Editing a minibinder against a bacterial polymerase nucleotidyl transferase domain-containing protein

Target sequence: MTKEDIKEILSANREVLRKYKVKSIALFGSYVRNEQREDSDIDLLVEFGEDVTLFDFVDLQDSLSEILGKKVCIVSRRGLSKYIGPYILKEAEAIGEGL

Starting binder: QSRVLRELLERAKKAKNEQVKKALEALEKWPFDEEYYESEEEYRRFLEKEAEAARERIEKKGKSEIYEIALAVVEALLKELEQ

Here is the predicted structure of the unmutated complex.
């Protein structure tokens, strides 16, 4: 599975992103760098709208893992570490335009 | 990092139940820290919303590890702010 495959699959499943009030979603980590192994987690950076909770976060992560058939690890925009956040933002590649 | 979050990390290291481990990892990733907010008031409102969501999930879907742990953590964080 490549980063292009991930982008295509997520673009085809925008209804799930809308259900969980996702404003934007981007790929980062090994998949965006084409350095993934078969057991690599898919790393996604997500910006949420208002009135989302931990439970929306968990439910979205589970739903995307099912859709992609691989373990998905989501990081929220607000929850970015000030130490590694800049590196994530520099490499992140947006998936689709506006939701 | 608050004492509550530090204790969560220690429990995650010892957890053998996958649902408990998943719950603790999610709590670590979600922004449960005042530093992510513009004010203590904003952080308090966030915590109150999280507690309400946990209670609603328990009422509607029944008990689960993540709901109960999340509620306990959020209530402890709210109590910490009152000091």
């Amino acid at each position: 599975m490549t980063k292009e495959d991930i982008k295509e699959i997520l673009s085809a499943n925008r209804e799930v992103l809308r259900k969980y009030k996702v404003k934007s979603i981007a790929l980062f980590g090994s998949y965006v760098r084409n350095e993934q192994r078969e057991d690599s987690d898919i790393d996604l950076l997500v910006e949420f709208g208002e009135d989302v909770t931990l439970f929306d976060f968990v439910d979205l992560q589970d739903s995307l893992s099912e859709i992609l058939g691989k373990k998905v690890c989501i990081v929220s925009r607000r929850g970015l570490s000030k130490y590694i956040g800049p590196y994530i933002l520099k490499e992140a590649e947006a998936i689709g335009e506006g939701l | 990092q608050s004492r509550v979050l530090r204790e969560l990390l220690e429990r995650a290291k010892k957890a053998k139940n996958e649902q408990v481990k998943k719950a603790l990892e999610a709590l670590e990733k979600w922004p449960f820290d005042e530093e992510y907010y513009e004010s203590e008031e904003e952080y308090r409102r966030f915590l109150e919303k999280e507690a309400e969501a946990a209670r609603e999930r328990i009422e509607k879907k029944g008990k689960s590890e993540i709901y109960e742990i999340a509620l306990a953590v959020v209530e402890a964080l709210l109590k910490e702010l009152e000091q």

The site includes the target's hydrophobic helical residues L54, F55, F57 and V58, flanked by acidic D59 and D62. Target loops supply V52, T53, R78 and G79, and strands add F48 and S76. Below, target residues are always labelled as such, and all others belong to the binder.

All structures and binding outcomes come from a predictive model, not from measurement. Each mutant is compared with the parent sequence, the best design so far, and its edits are dropped unless stated otherwise.

1. Problem: Loop residue Y36 lies against target R78 and G79, while E50 in helix 3 touches target T53 and hydrogen-bonds to the target L54 backbone. What do Y36D and E50N do? Solution: Predicted binding is far weaker, and the binder cannot be placed reliably. Shortening both side chains may remove packing, but their effects cannot be separated.

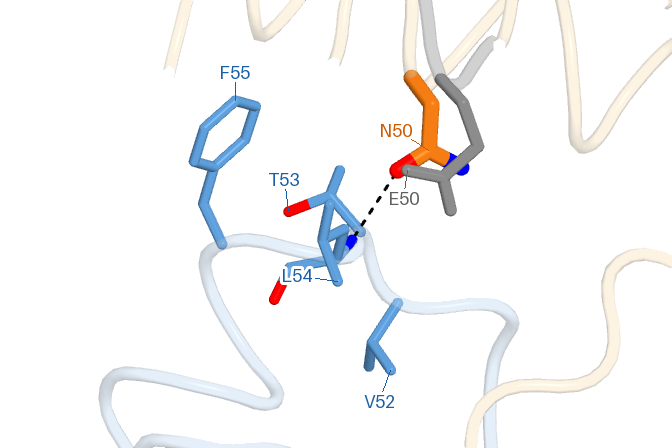
E50N beside target V52, T53, L54 and F55, with the old side chain gray, the new one orange and target residues blue. Throughout, dashed lines are the polar contacts of just the one model drawn; some don't hold up in repeat predictions, and the text doesn't count them.

2. Problem: L27 in helix 2 meets target L54, and A70 in helix 4 meets target F55. How do L27F and A70I fare? Solution: The mutant ranks lower. Both contacts persist, and I70 also reaches target L54, so the added bulk may simply fit less comfortably.

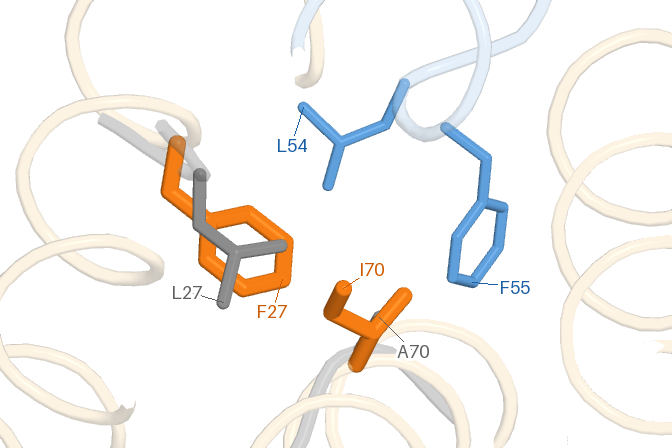
A70I and L27F with target L54 and F55.

3. Problem: E50 bonds to the target L54 backbone, and Y67 in helix 4 rests on target F55. What follows from E50S and Y67F? Solution: The pair is predicted to be highly damaging. No dependable complex emerges. Serine may be too short for the backbone bond, though losing the tyrosine hydroxyl could also matter.

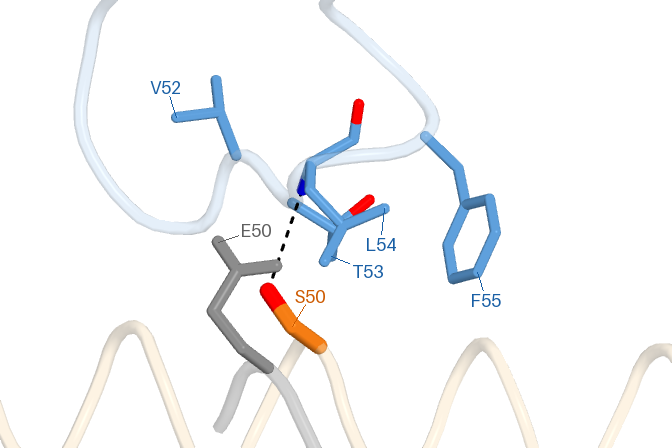
E50S near target V52, T53, L54 and F55.

4. Problem: Loop residue W30 nestles among target F48, V52, T53, L54, F57 and S76, and A70 touches target F55. How do W30Q and A70Q compare? Solution: They rank far lower, with no settled binding mode. Both put polar amides against largely nonpolar surfaces, which probably costs hydrophobic packing.

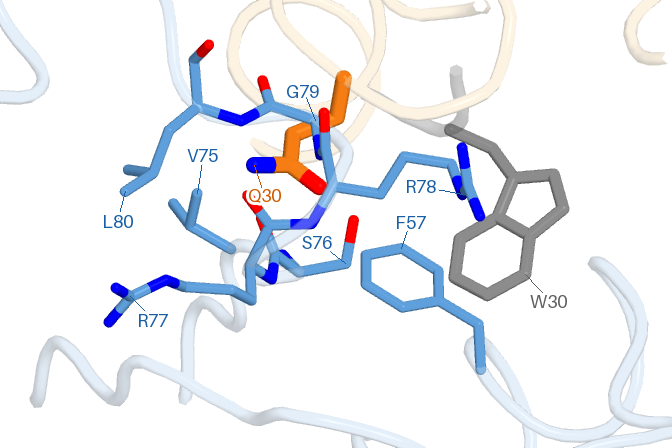
W30Q, laid onto the earlier design's pose, with target residues including F57, S76 and R78.

5. Problem: A15, in a loop, has no lasting target contact, whereas W30 spans the patch around target F48 and F57. What about A15V with W30Y? Solution: This mutant is far inferior by the score. V15 stays off the interface. Y30 hydrogen-bonds to the backbone of target V52 and L54 but loses target F48 and S76, suggesting that polar bonds cannot replace the broad indole.

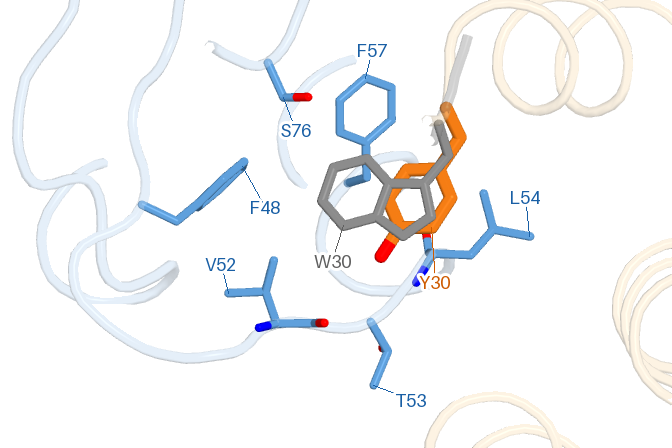
W30Y among target F48, V52, T53, L54, F57 and S76.

6. Problem: With W30 on that patch and A70 on target F55, what do W30Q and A70N give? Solution: Predicted binding is much weaker, and the binder's placement is uncertain. A shorter amide at position 70 brings no rescue, consistent with a need for tryptophan, although neither edit is isolated.

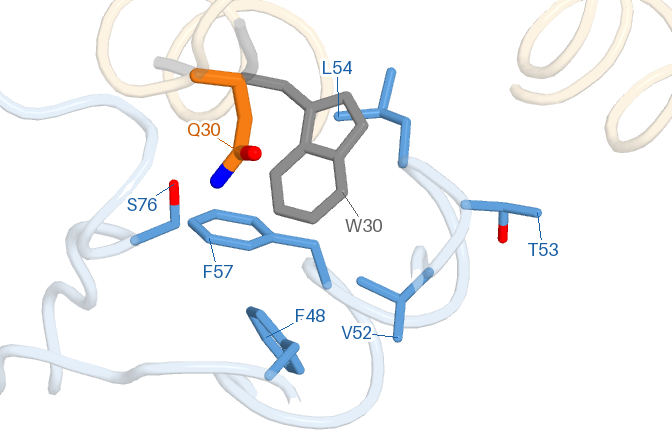
W30Q with target F48, V52, T53, L54, F57 and S76.

7. Problem: K29 in helix 2 and its neighbour W30 both touch target F57. What is the effect of K29L and W30Q? Solution: They are predicted to be strongly deleterious. The model finds no convincing arrangement, so an adjacent leucine apparently cannot make up for the missing rings.

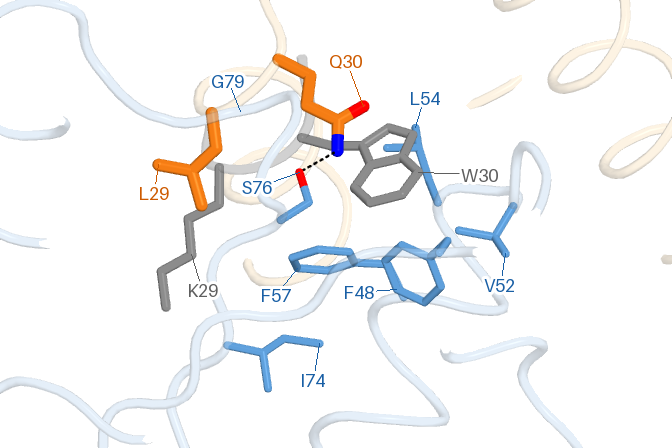
W30Q and K29L near target residues including F48, L54, F57 and I74.

8. Problem: W30 and E50 both contact target T53 and L54. How do W30F and E50N perform? Solution: The mutant ranks far lower. N50 retains the backbone bond but stops packing against target L54. F30, like tyrosine, misses target F48 and S76, so aromatic character alone seems insufficient. E42 also comes near the like-charged target D51.

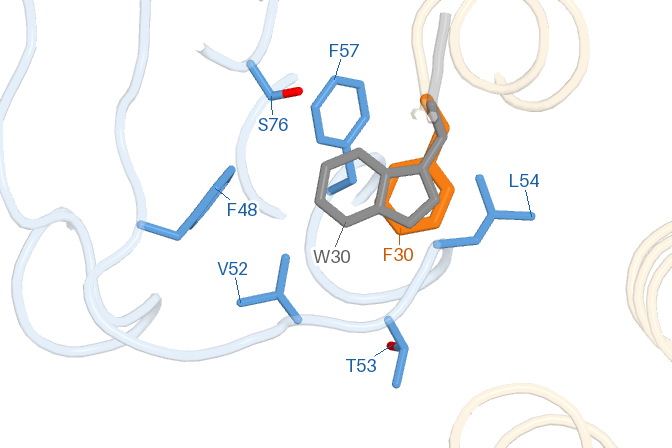
W30F amid target F48, V52, T53, L54, F57 and S76.

9. Problem: L27 touches target L54, while K49 in helix 3 lies on target T53 and bonds to the target V52 backbone. What do L27M and K49Y do? Solution: Predicted binding is weaker. Both new residues keep the packing, but the backbone bond disappears and K29 leaves target F57. The new shapes may shift helix 2 unfavorably.

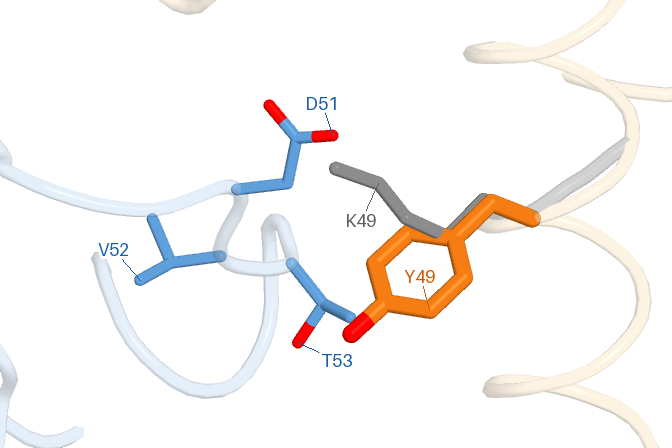
K49Y alongside target D51, V52 and T53.

10. Problem: K49 contacts target V52 and T53, and I66 in helix 4 contacts target V58. What comes of K49L and I66L? Solution: They are predicted to be highly beneficial, and both enter the parent sequence. L49 lies against target D51 and T53, and L66 reaches target F55 as well as V58. K29 gains a hydrogen bond to target Q61 and R57 a salt bridge to target D56, while K22 loses its bridge to target D62. Better nonpolar fit is plausible, but neither leucine can be credited alone.

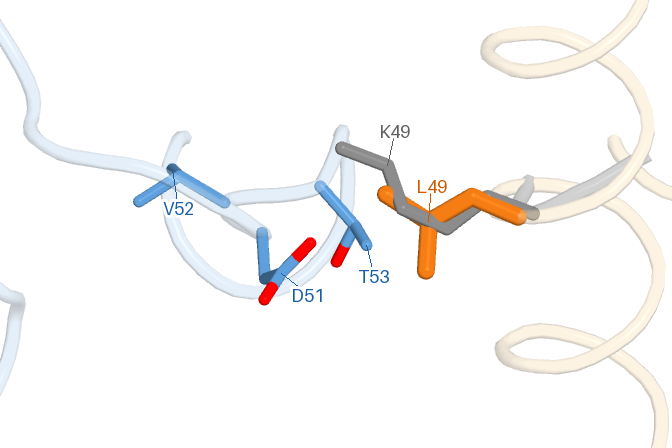
K49L alongside target D51, V52 and T53.

11. Problem: Y36 still touches target R78 and G79, and E50 target T53 and L54. How do Y36D and E50N fare in this background? Solution: They are again far inferior by the score. N50 keeps its contacts, but D36 misses target G79, K29 loses target F57 and Q61, and R57 loses target D56. The cost may lie in a wider shift of the interface.

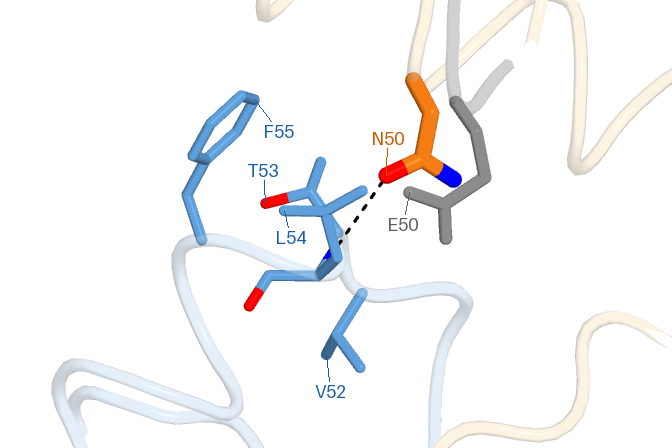
E50N next to target V52, T53, L54 and F55.

12. Problem: K29 now engages target F57 and Q61, beside W30 on its hydrophobic patch. What about K29T and W30V? Solution: Predicted binding is far weaker, with no trustworthy docking. These short, branched side chains probably lack the reach of those they replace.

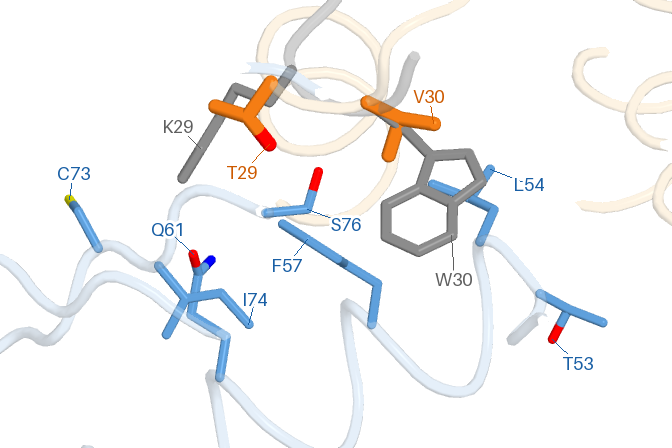
W30V and K29T with target residues including L54, F57, Q61 and I74.

13. Problem: Loop residue P31 touches target R78 and G79, and L49 touches target D51 and T53. What do P31Q and L49N change? Solution: Together they are predicted to be neutral. Q31 hydrogen-bonds to target S76, while N49 only grazes target T53 and E42 loses its salt bridge to target R78. Gains and losses may cancel.

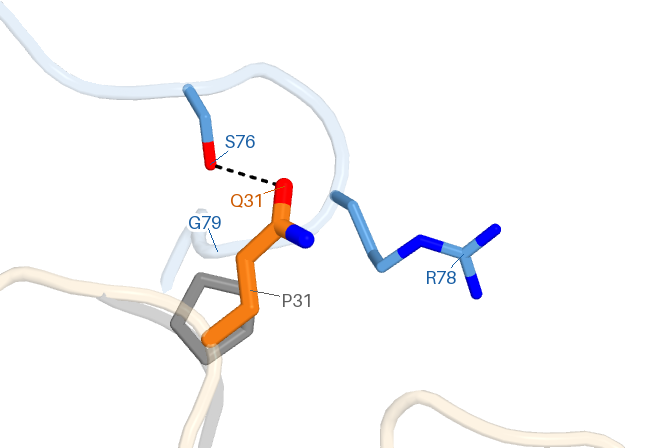
P31Q near target S76, R78 and G79.

14. Problem: Neither K13 in helix 1 nor E52 in helix 3 contacts the target consistently. What follows from K13E and E52K? Solution: The mutant ranks about level with the parent sequence. Both positions remain off the interface, which probably explains the tolerance, although R45 gains a salt bridge to target D51.

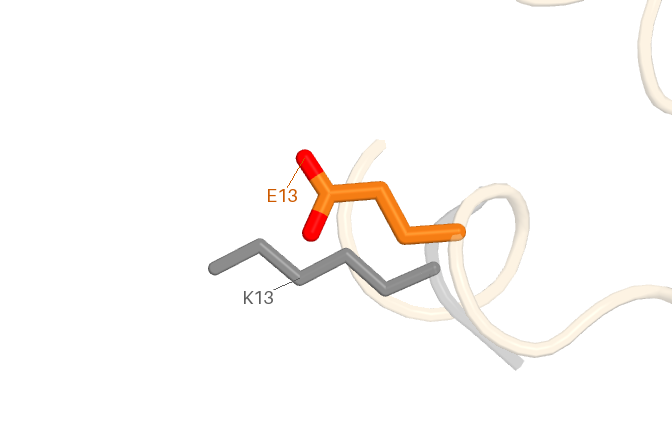
K13E, with no target residue near enough to draw.

15. Problem: L27 rests on target L54, and Y36 on target R78 and G79. How do L27I and Y36D compare? Solution: Predicted binding is stronger, and both edits are carried forward. D36 preserves the packing and a backbone hydrogen bond to target R78, I27 only brushes target L54, and R57 loses target D56. The contacts do not explain the gain, though aspartate may attract the arginine. The earlier setbacks with Y36D may therefore reflect its pairing with E50N.

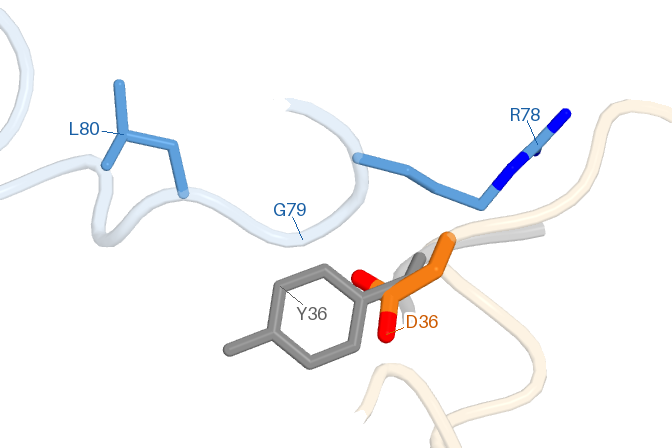
Y36D beside target R78, G79 and L80.

16. Problem: W30 covers the patch around target F57, and E50 bonds to the target L54 backbone. What do W30Q and E50V give? Solution: They are predicted to be severely damaging, leaving the binding geometry unresolved. The indole is gone and valine's side chain cannot hydrogen-bond, so both edits could contribute.

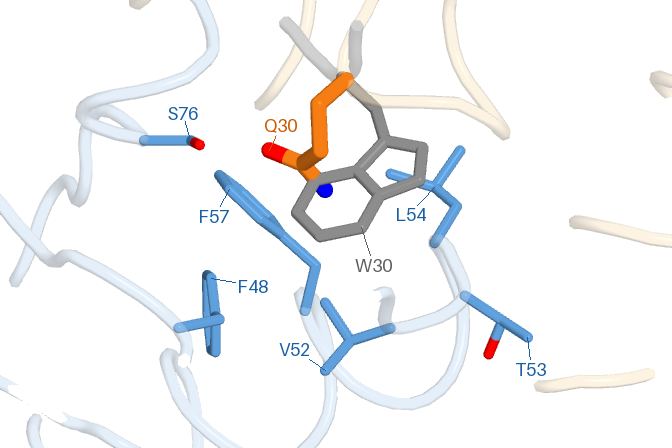
W30Q among target F48, V52, T53, L54, F57 and S76.

17. Problem: I27 skims target L54, and L66 meets target F55 and V58. What happens with I27M and L66F? Solution: The mutant ranks lower. Both new residues lie against target L54, and F66 keeps the leucine's contacts. As in mutant 2, extra contact here may amount to crowding.

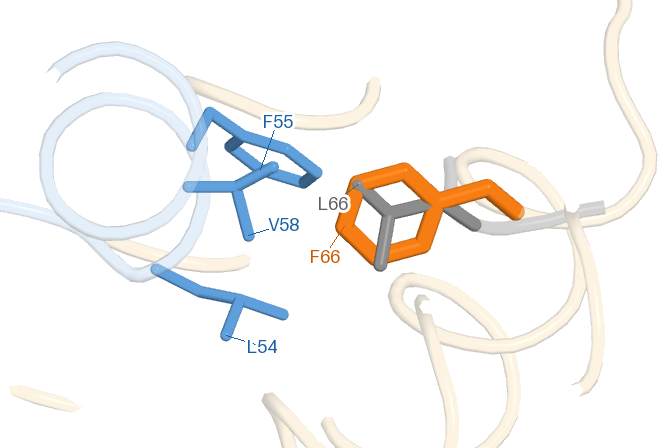
L66F with target L54, F55 and V58.

18. Problem: Loop residue Y37 leans on target R78, and L49 on target D51 and T53. How do Y37Q and L49T fare? Solution: Predicted binding is much weaker. T49 makes no lasting contact, and Q37 hardly reaches target R78, which also loses its P31 packing and D36 backbone bond. Since L49N was tolerated in another pairing, a loop unsettled by losing Y37 is a plausible but unproven cause.

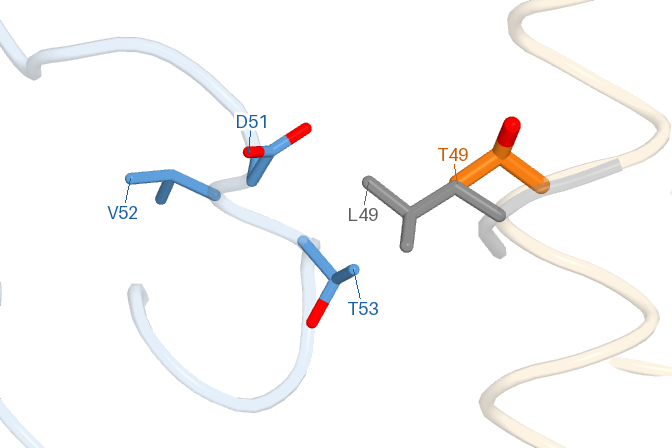
L49T near target D51, V52 and T53.

19. Problem: D36 contacts target R78 and G79, while R57 in helix 3 lies on target F55 and forms a salt bridge with target D59. What do D36H and R57W do? Solution: They are predicted to be strongly deleterious. H36 keeps its contacts and adds a hydrogen bond to the target R78 backbone, but W57 disengages. Losing the arginine's packing and charge is a likely reason, though removing the aspartate's charge may contribute.

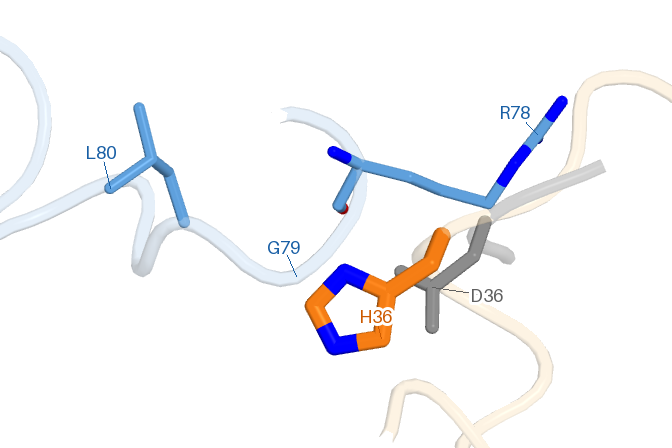
D36H beside target R78, G79 and L80.

The best design is mutant 15, carrying L27I, Y36D, K49L and I66L, with predicted binding far stronger than at the start.

Final sequence: QSRVLRELLERAKKAKNEQVKKALEAIEKWPFDEEDYESEEEYRRFLELEAEAARERIEKKGKSELYEIALAVVEALLKELEQ

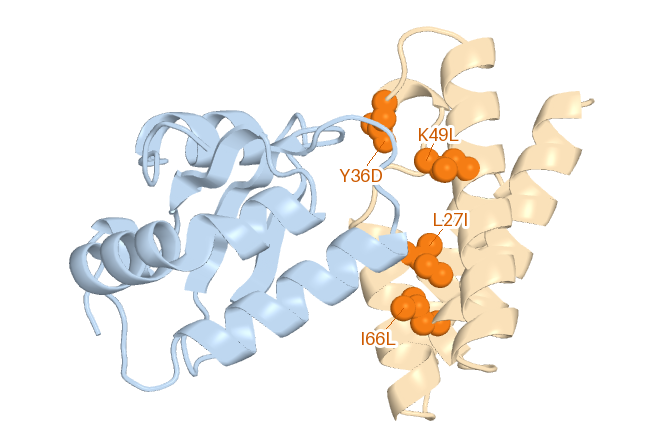
The final complex, with the target pale blue, the binder pale orange and side chains changed from the start as orange spheres.

The predictions favor tryptophan at binder position 30, spread across target F48, L54, F57 and their neighbours. Every mutant replacing it ranks far lower, as does every mutant replacing E50, the glutamate that bonds to the target L54 backbone. All edits come in pairs, so individual preferences remain inferences.

Around this core, the predictions favor leucines at 49 and 66, a small A70, and long basic side chains that combine packing with polar bonds: K29 at target F57 and Q61, and R57 at target F55 and D59. Near target R78 they favor aromatic Y37, with aspartate at 36 when accompanied by I27. They argue against shrinking W30 or E50, placing polar amides at 70, and adding bulk against target L54 and F55.